# Side-chain requirements for a nanobody against a rhodanese domain

## The two chains and the site

The target is a rhodanese domain-containing protein from Actinomycetota, possibly one domain of a longer chain: MDHTVHEVTVEELAASREGGVTVLDVRSPQEYAQGHVPGAVNVTLEELLSAPAAAGTDGVHVVCQSGHRSAEAVRALQEAGVTAVSVAGGTSAWIESGRDVEGGEQ

The starting design is a nanobody (VHH): ELQLVESGGGLVQAGGSLTVSCAASGFTLSGYLTGWSRQAPGKERELVAYIFSNGFIRYEDTVKGRFTISRDNAKNTLYLQMNSLKPEDTAMYYCARSDPDYPGHFYWGQGTQVTVSG

Folding the sequences together gives this model.
Amino acid sequence: MDHTVHEVTVEELAASREGGVTVLDVRSPQEYAQGHVPGAVNVTLEELLSAPAAAGTDGVHVVCQSGHRSAEAVRALQEAGVTAVSVAGGTSAWIESGRDVEGGEQ
Amino acid sequence: ELQLVESGGGLVQAGGSLTVSCAASGFTLSGYLTGWSRQAPGKERELVAYIFSNGFIRYEDTVKGRFTISRDNAKNTLYLQMNSLKPEDTAMYYCARSDPDYPGHFYWGQGTQVTVSG
């Protein structure tokens, strides 16, 4: 029986950020530099999959562009025993909600 | 070709400090997930401290607060400063780099032995 990837909305992400949760952006460095959720740390999907227990902290919120890469990342984190959630709609949904982004690397 | 050469291991008293280093050649450290793993007698190799390509650093829980990983990009050298050493830190310490073409696999050096007495 497959484990369900737990998702949160961008509204839930915004609220959790106020509580200081770690946010990982698993997109490419170029995508990240062009605009990302404020405070997010770029760990590419490839790097995260190489060492998921090293990348994650319990309660980590994972974001990508549209939600697909972050769901894969969350599955790998869960298999490594890390509690994690995927952000539905990713950075695209964050921007569409009218929220600001940061630019530049890390 | 790709090489990872660890040095700086030795015998140290419990509570002491030691720095190990890893000279990398054949690739640029800052472009990769790199770090330190260790293998104690009779145990599996475990990741200890890593730097992601973007500079983000993670530590295994039992070393957090005692160990510091750092990277000197000009020298292409990776360091692990180990403070407050305990006998359970006794292990062979290996420098590691991820393999982007084969996720989950790492290139390893030959290792440097750290032995904590007392």

Residues are numbered sequentially along each chain, without an antibody numbering scheme. The site on the target includes strand residues Leu24, Val41, Asn42 and Val43 and helical residues Pro29, Tyr32, Glu47, Leu49, Ser50 and Ala53 to Ala55. Loops contribute Thr22, Ala51, Gly56 to Asp58, and the C-terminal Glu105 and Gln106.

All structures and effects on binding described here come from computational prediction, and none has been measured in the laboratory. Each variant is made from, and compared with, the best design so far, called the working design. Its mutations are carried forward only if predicted binding improves.

## Positions 52 and 55 in CDR2

With F52Q, predicted binding weakens. The mutation exchanges an aromatic ring in the binder's CDR2 for a flexible, polar amide. Neither the starting design nor the variant can be placed reliably on the target, so the loss of nonpolar surface is only a possible cause.

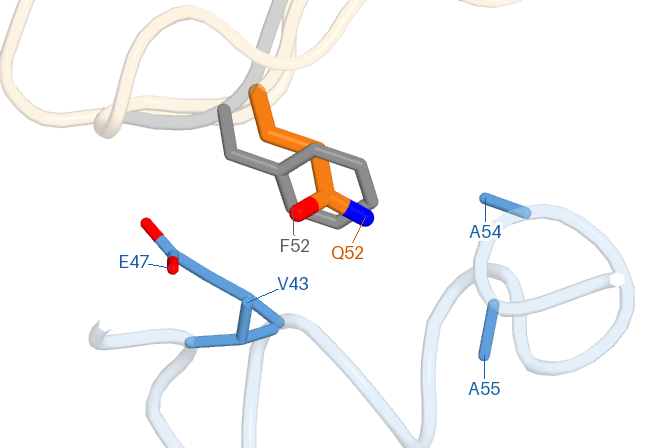
F52Q is shown near target Val43, Glu47, Ala54 and Ala55, with the old side chain in gray, the new one in orange and target residues in blue. Only one of the repeated predictions is pictured each time, with dashes for its possible hydrogen bonds; the text counts only contacts that most of the models share.

Once F52N is in place, the binder is predicted to bind the target more loosely. Asparagine is a shorter amide than glutamine and likewise gives up the ring. The placement is again uncertain, but the two results together suggest that an amide is a poor substitute for phenylalanine here.

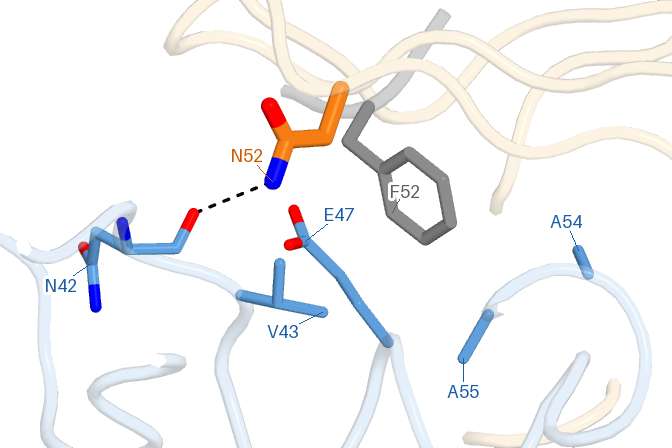
F52N is shown with target Asn42, Val43, Glu47, Ala54 and Ala55.

Judged against the working design, the G55Q variant's modelled hold on the target is looser. Glycine permits backbone turns that other residues adopt with difficulty, so a side chain may strain CDR2. No dependable model of the complex is available to support this.

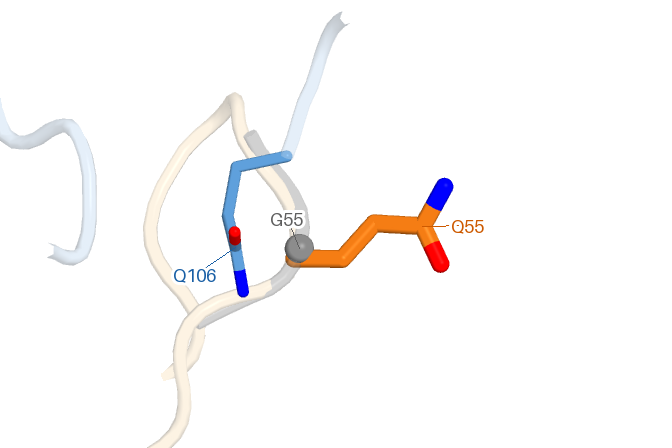
G55Q is shown beside target Gln106.

## The CDR3 loop and position 33 in CDR1

The P100H variant's computed affinity, compared with that of the working design, seems lower. Histidine removes proline's restraint on the CDR3 backbone and adds a polar ring. A more mobile loop could be costlier to order, although the binder's position is too uncertain for contacts to explain the result.

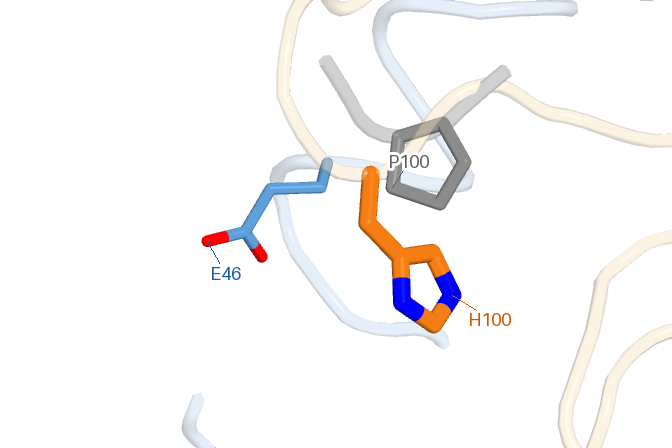
P100H is shown beside target Glu46.

Given G104T, the model expects diminished binding. Threonine puts a branched side chain where the binder's CDR3 had none, which could crowd its neighbours or restrict the backbone. Neither version settles into a trustworthy complex.

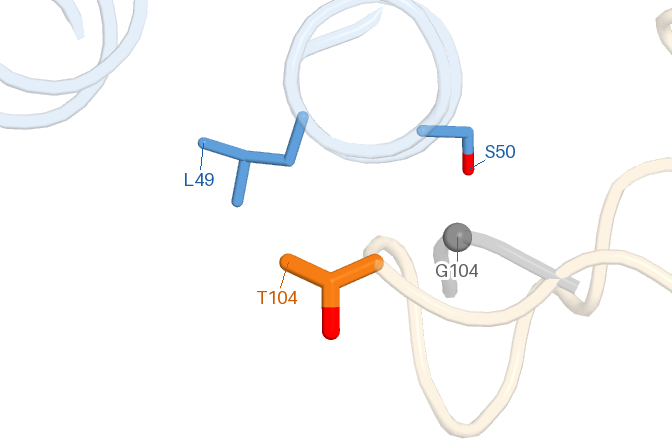
G104T is shown with target Leu49 and Ser50.

With D101N, predicted binding holds about steady. The mutation removes a negative charge from CDR3 while preserving the side chain's size and shape. The binding geometry remains unresolved, and the working design keeps Asp101.

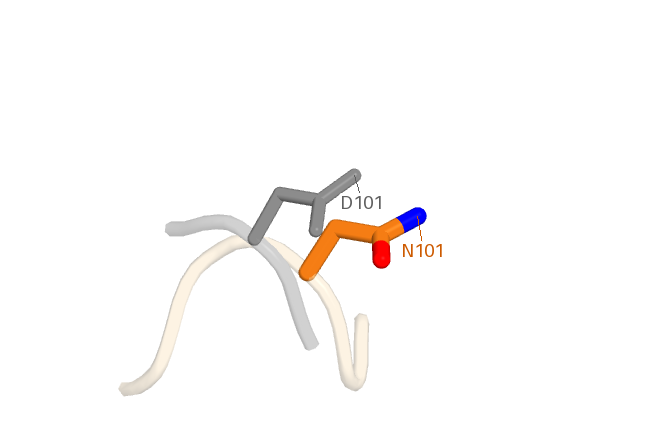
D101N is shown with no target residue near enough to be drawn.

Once L33Q is introduced, the binder is expected to bind more loosely. A hydrophobic CDR1 side chain becomes a polar one of similar size. Contacts cannot be assigned with confidence before or after the change, so the cause is open.

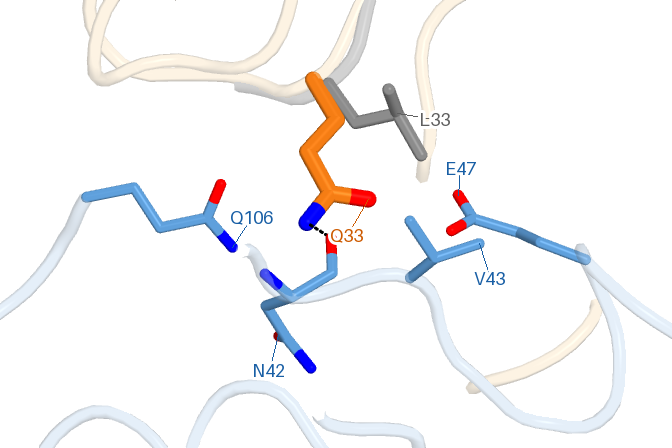
L33Q is shown with target Asn42, Val43, Glu47 and Gln106, the earlier binder being superimposed on the new pose.

Judged against the working design, the D101S variant's predicted hold is firmer, and the mutation is carried forward. The binder now takes up a defined position on the target, yet its Ser101 makes no persistent contact there, so the benefit is presumably indirect. Because asparagine also removes the charge and brings no gain, serine's smaller size or its influence on loop shape is a likelier cause than neutrality alone.

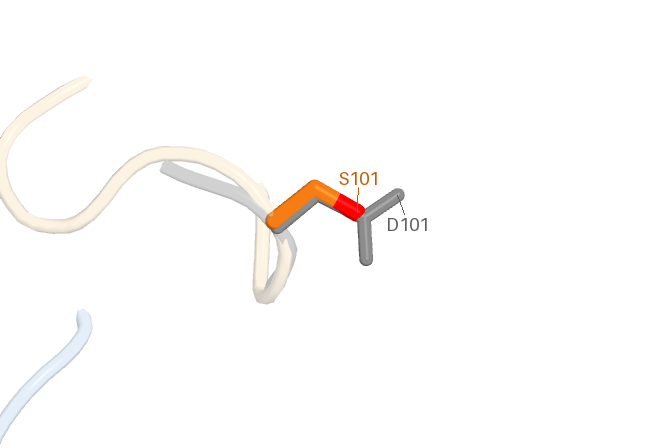
D101S is shown with the earlier binder superimposed on the new pose and no target residue within drawing range.

## CDR2 and its neighbours against the target's strand and helices

The N54Y+R58S+S98Y variant's computed affinity appears lower than that of the working design. Before the change, binder Asn54 hydrogen-bonds to the backbone of target Asn42, binder Arg58 lies against target Ala54, Ala55 and Gly56, and binder Ser98 grazes target Ser50. Afterwards the complex is no longer reliably defined. Bulky rings replace two small polar residues while a long side chain is cut short, and any of these changes could be responsible.

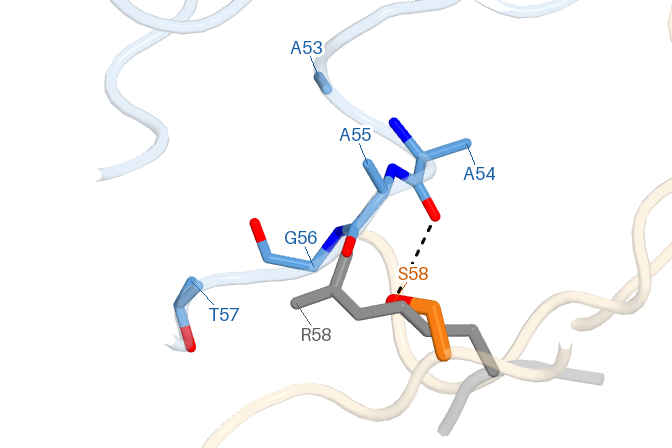
R58S is shown with target Ala53, Ala54, Ala55, Gly56 and Thr57.

Given F52H, the model expects greatly diminished binding. In the working design, binder Phe52 rests on target Val43, Glu47, Ala54 and Ala55, a largely nonpolar patch, whereas the histidine variant has no dependable placement. Histidine keeps a flat ring but is smaller and more polar. Taken with the glutamine and asparagine variants, this suggests that the patch needs a hydrophobic partner and that ring shape alone is insufficient.

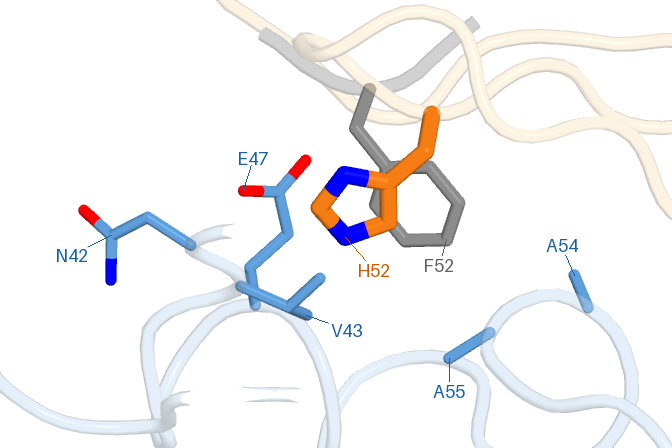
F52H is shown with target Asn42, Val43, Glu47, Ala54 and Ala55.

With N54R, predicted binding improves greatly, and the mutation joins D101S in the working design. Where asparagine only bonds to the backbone of target Asn42, arginine both hydrogen-bonds to that residue and packs against it and target Pro29. Its long aliphatic stem and polar tip plausibly let it do both jobs. Nearby, binder Phe52 gains contact with target Leu48 and binder Phe56 with target Thr22, which suggests that CDR2 as a whole sits more closely.

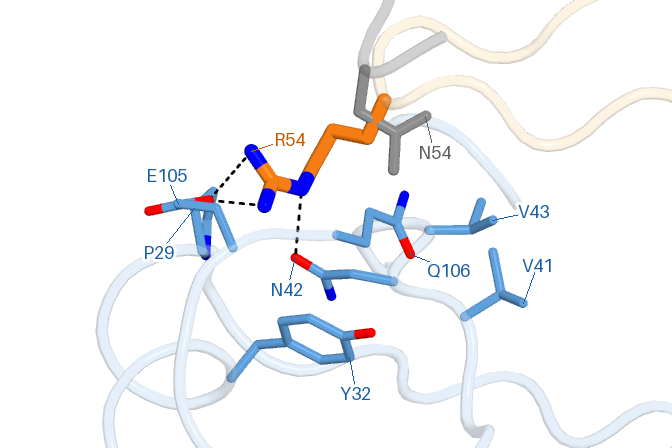
N54R is shown with target Pro29, Tyr32, Val41 to Val43, Glu105 and Gln106.

Once L33A+R58N+P103N is introduced, the binder is predicted to bind more tightly, and all three mutations are kept. Binder Ala33 retains the hydrogen bond from its backbone to target Glu47 but gives up leucine's packing on target Glu47 and Ala54. Binder Asn103 settles against target Leu49 and Ser50, which proline only brushed.

At binder position 58, arginine had formed a salt bridge with target Asp58 and hydrogen bonds to target Thr22 and the backbone of Ala55. Asparagine instead bonds to the backbone of target Ala54 and lies against Ala55 and Gly56. Binder Phe56 also gains contact with target Ala55, while binder Asp61 loses its hydrogen bond to target Thr57. A short amide may suit the accessible backbone of this alanine-rich stretch, but the gain cannot be assigned to any one mutation.

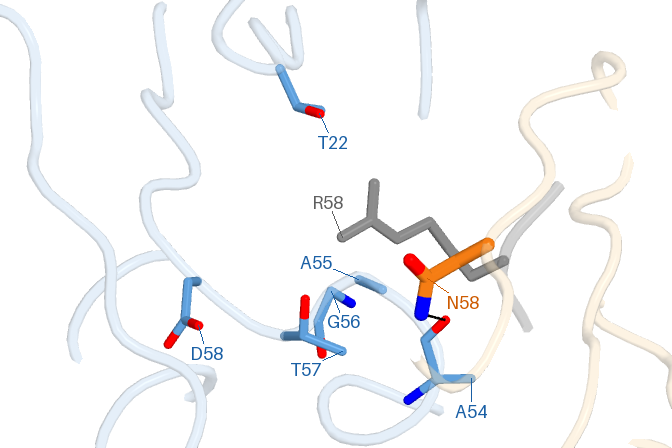
R58N is shown with target Thr22 and the stretch from Ala54 to Asp58.

Judged against the working design, the F52Y+R54V+Y59N variant's modelled hold is far looser. Binder Tyr52 preserves the phenylalanine's packing and adds hydrogen bonds to the backbone of target Ala51 and Ala55. Binder Arg54, which in the working design now also forms a salt bridge with target Glu105 and bonds through its backbone to target Gln106, gives way to a valine that merely rests on target Asn42 and Gln106. Binder position 59 has no lasting contact in either form.

Elsewhere, binder Glu60 approaches the like-charged target Asp58, binder Phe56 leaves target Val43, and binder Asn58 loses its hydrogen bond. The loss of arginine's polar contacts is a plausible cause, though it is not isolated here. The new bonds at position 52 evidently do not rescue the combination.

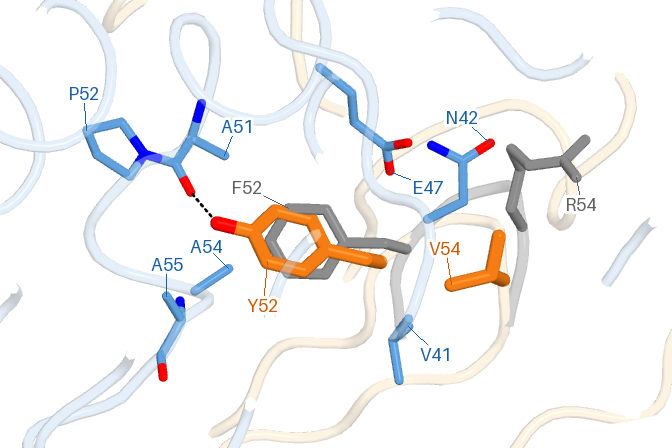
F52Y and R54V are shown with target Val41, Asn42, Glu47, Ala51, Pro52, Ala54 and Ala55.

## Around target Glu47 and the adjoining nonpolar patch

The Y32F variant's computed affinity seems about the same as that of the working design. Binder residue 32 makes only glancing contact with target Glu47, with or without its hydroxyl, which therefore appears to contribute little. The working design keeps its tyrosine.

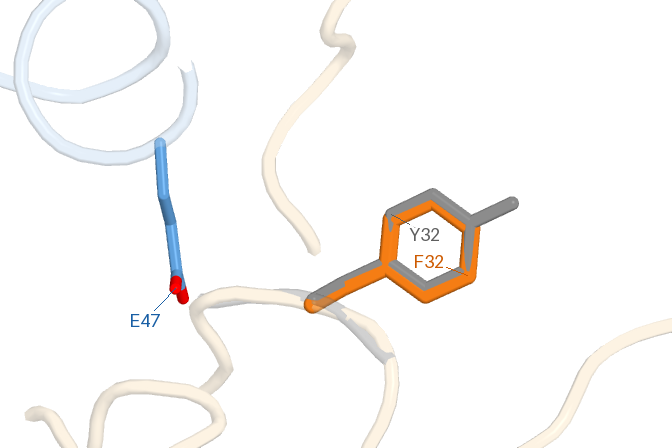
The binder's Y32F mutation is shown beside target Glu47.

Given S53N, the model expects diminished binding. Binder Ser53 hydrogen-bonds to target Glu47 through both its backbone and its hydroxyl. Asparagine keeps a side-chain bond and packs on the glutamate, but the bonds from the binder's backbone at positions 53 and 33 disappear. The larger residue probably displaces the carboxylate from these backbone partners, and a new contact between binder Phe52 and target Ala51 does not compensate.

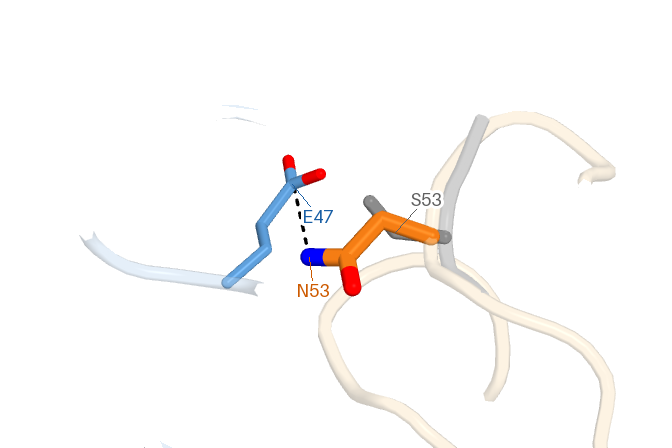
S53N is shown beside target Glu47.

With F52N+F56V+G104T, predicted binding weakens sharply, and the binder can no longer be positioned with confidence. In the working design, Phe52 covers its patch around target Val43, while binder Phe56 spans target Thr22, Leu24, Val41, Val43 and Ala55. Binder Gly104 shares a main-chain hydrogen bond with target Ser50. Removing both rings presumably strips away much of the hydrophobic contact. However, F52N and G104T are each unfavorable alone in the starting design, so the share due to F56V is unknown.

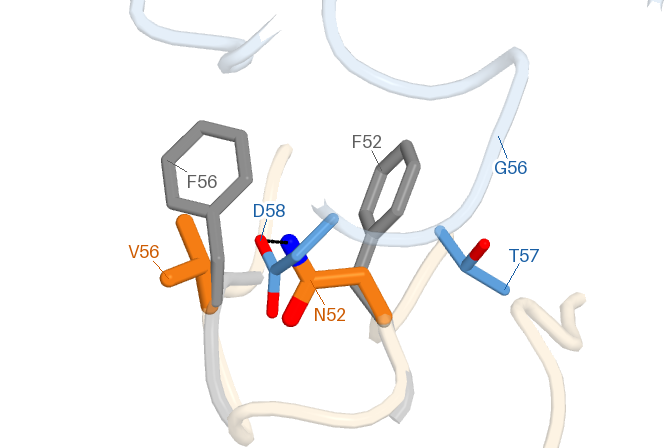
F52N and F56V are shown with target Gly56, Thr57 and Asp58, the earlier binder being superimposed on the new pose.

## The flanks at target Ser50 and Asn42

Once S98R is in place, the binder is predicted to bind far more loosely. Binder Ser98 only skims target Ser50 and Ala51, whereas arginine packs on Ser50 and hydrogen-bonds to its backbone. Binder Ala33 also gains packing on target Glu47. In exchange, binder Asn103 loses target Leu49 and Ser50, and binder Gly104 loses its main-chain bond. The long side chain seems to win its own contacts by displacing the rest of CDR3.

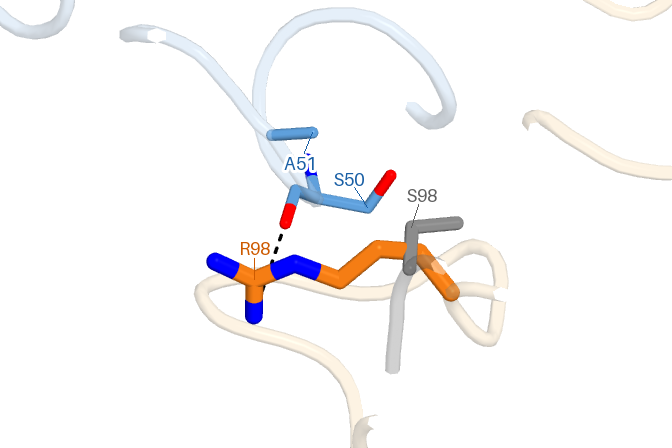
S98R is shown with target Ser50 and Ala51.

Judged against the working design, the Y32K+R54H+G104T variant's predicted hold is far looser. Binder Lys32, like the tyrosine, hardly reaches target Glu47. Binder His54 keeps the packing on target Pro29 but none of arginine's contacts with target Asn42, Glu105 or Gln106, and binder Thr104 loses the bond to target Ser50. Binder Phe56, Asn58 and Asn103 also shed some packing, while binder Ala33 and Ser98 gain some. The contacts point to positions 54 and 104, although their effects cannot be separated.

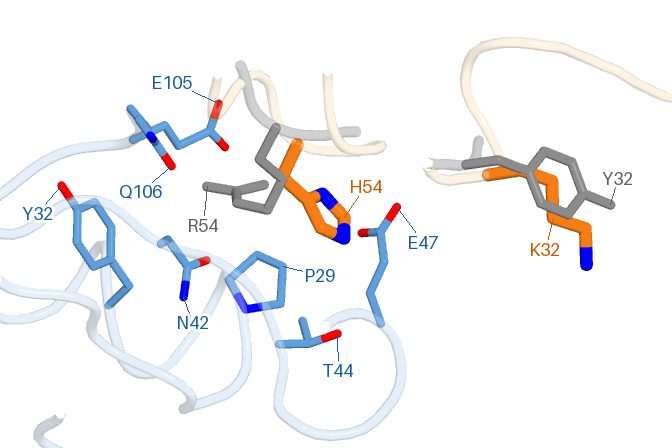
The binder's R54H and Y32K mutations are shown with target Pro29, Tyr32, Asn42, Thr44, Glu47, Glu105 and Gln106.

The R54I variant's computed affinity appears far lower than that of the working design. Isoleucine makes only faint contact with target Asn42 and Val43, forfeiting the packing on target Pro29, the hydrogen bonds to Asn42 and Gln106, and the salt bridge with Glu105. Binder Asn103 gains a bond to the backbone of target Leu49, and binder Asn58 loses contact with target Ala55. This single mutation isolates position 54. In agreement with the asparagine, valine and histidine versions, it suggests that the position depends on reach combined with a charged, hydrogen-bonding tip.

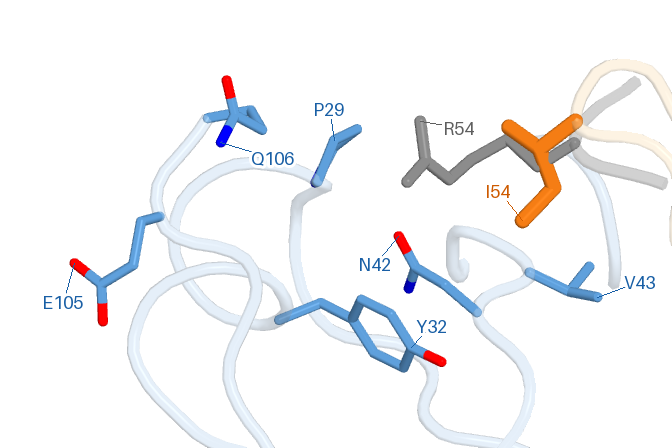
R54I is shown with target Pro29, Tyr32, Asn42, Val43, Glu105 and Gln106.

## The interface as a whole

The best design overall is L33A+N54R+R58N+D101S+P103N. It is predicted to bind far better than the starting design, and its interface is modelled with confidence.

Its sequence is: ELQLVESGGGLVQAGGSLTVSCAASGFTLSGYATGWSRQAPGKERELVAYIFSRGFINYEDTVKGRFTISRDNAKNTLYLQMNSLKPEDTAMYYCARSDPSYNGHFYWGQGTQVTVSG

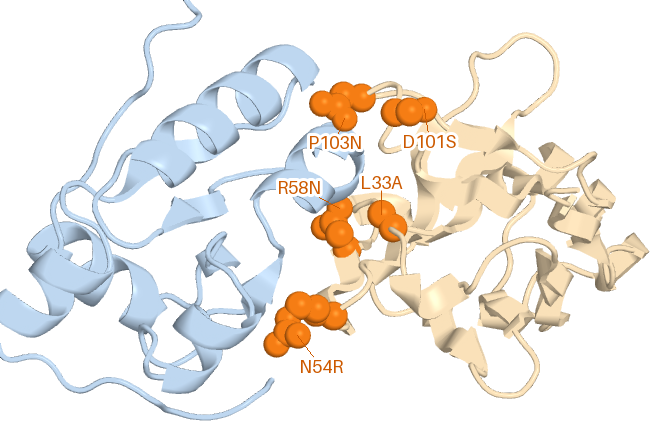
The whole complex is shown with the target in pale blue, the binder in pale orange and the side chains that differ from the starting design as orange spheres.

The predictions favor a binder whose CDR2 carries most of the interface. Phenylalanines at binder positions 52 and 56 cover the nonpolar surface around target Val43 and Ala55, with the evidence strongest for position 52. Arginine at 54 reaches target Pro29, Asn42 and the acidic C-terminal tail. A small hydroxyl side chain at 53 lets target Glu47 bond to the binder's backbone at 33 and 53. Alanine at 33 and asparagines at 58 and 103 are favored as a set. Binder Leu47, Tyr50 and Phe106 add packing on target Ala53, Ala54 and Ala51 respectively, though no variant tests them.

In CDR3, the predictions favor small residues: serine at 98 and 101, and glycine at 104, where the binder's main chain meets that of target Ser50. They disfavor polar replacements for binder Phe52, shorter or purely hydrophobic side chains at 54, and added bulk at 53, 98 or 104. On less certain structural evidence, they also favor keeping binder Gly55 and Pro100. A new hydrogen bond is not expected to help against this target if it comes at the expense of the surrounding backbone bonds and packing.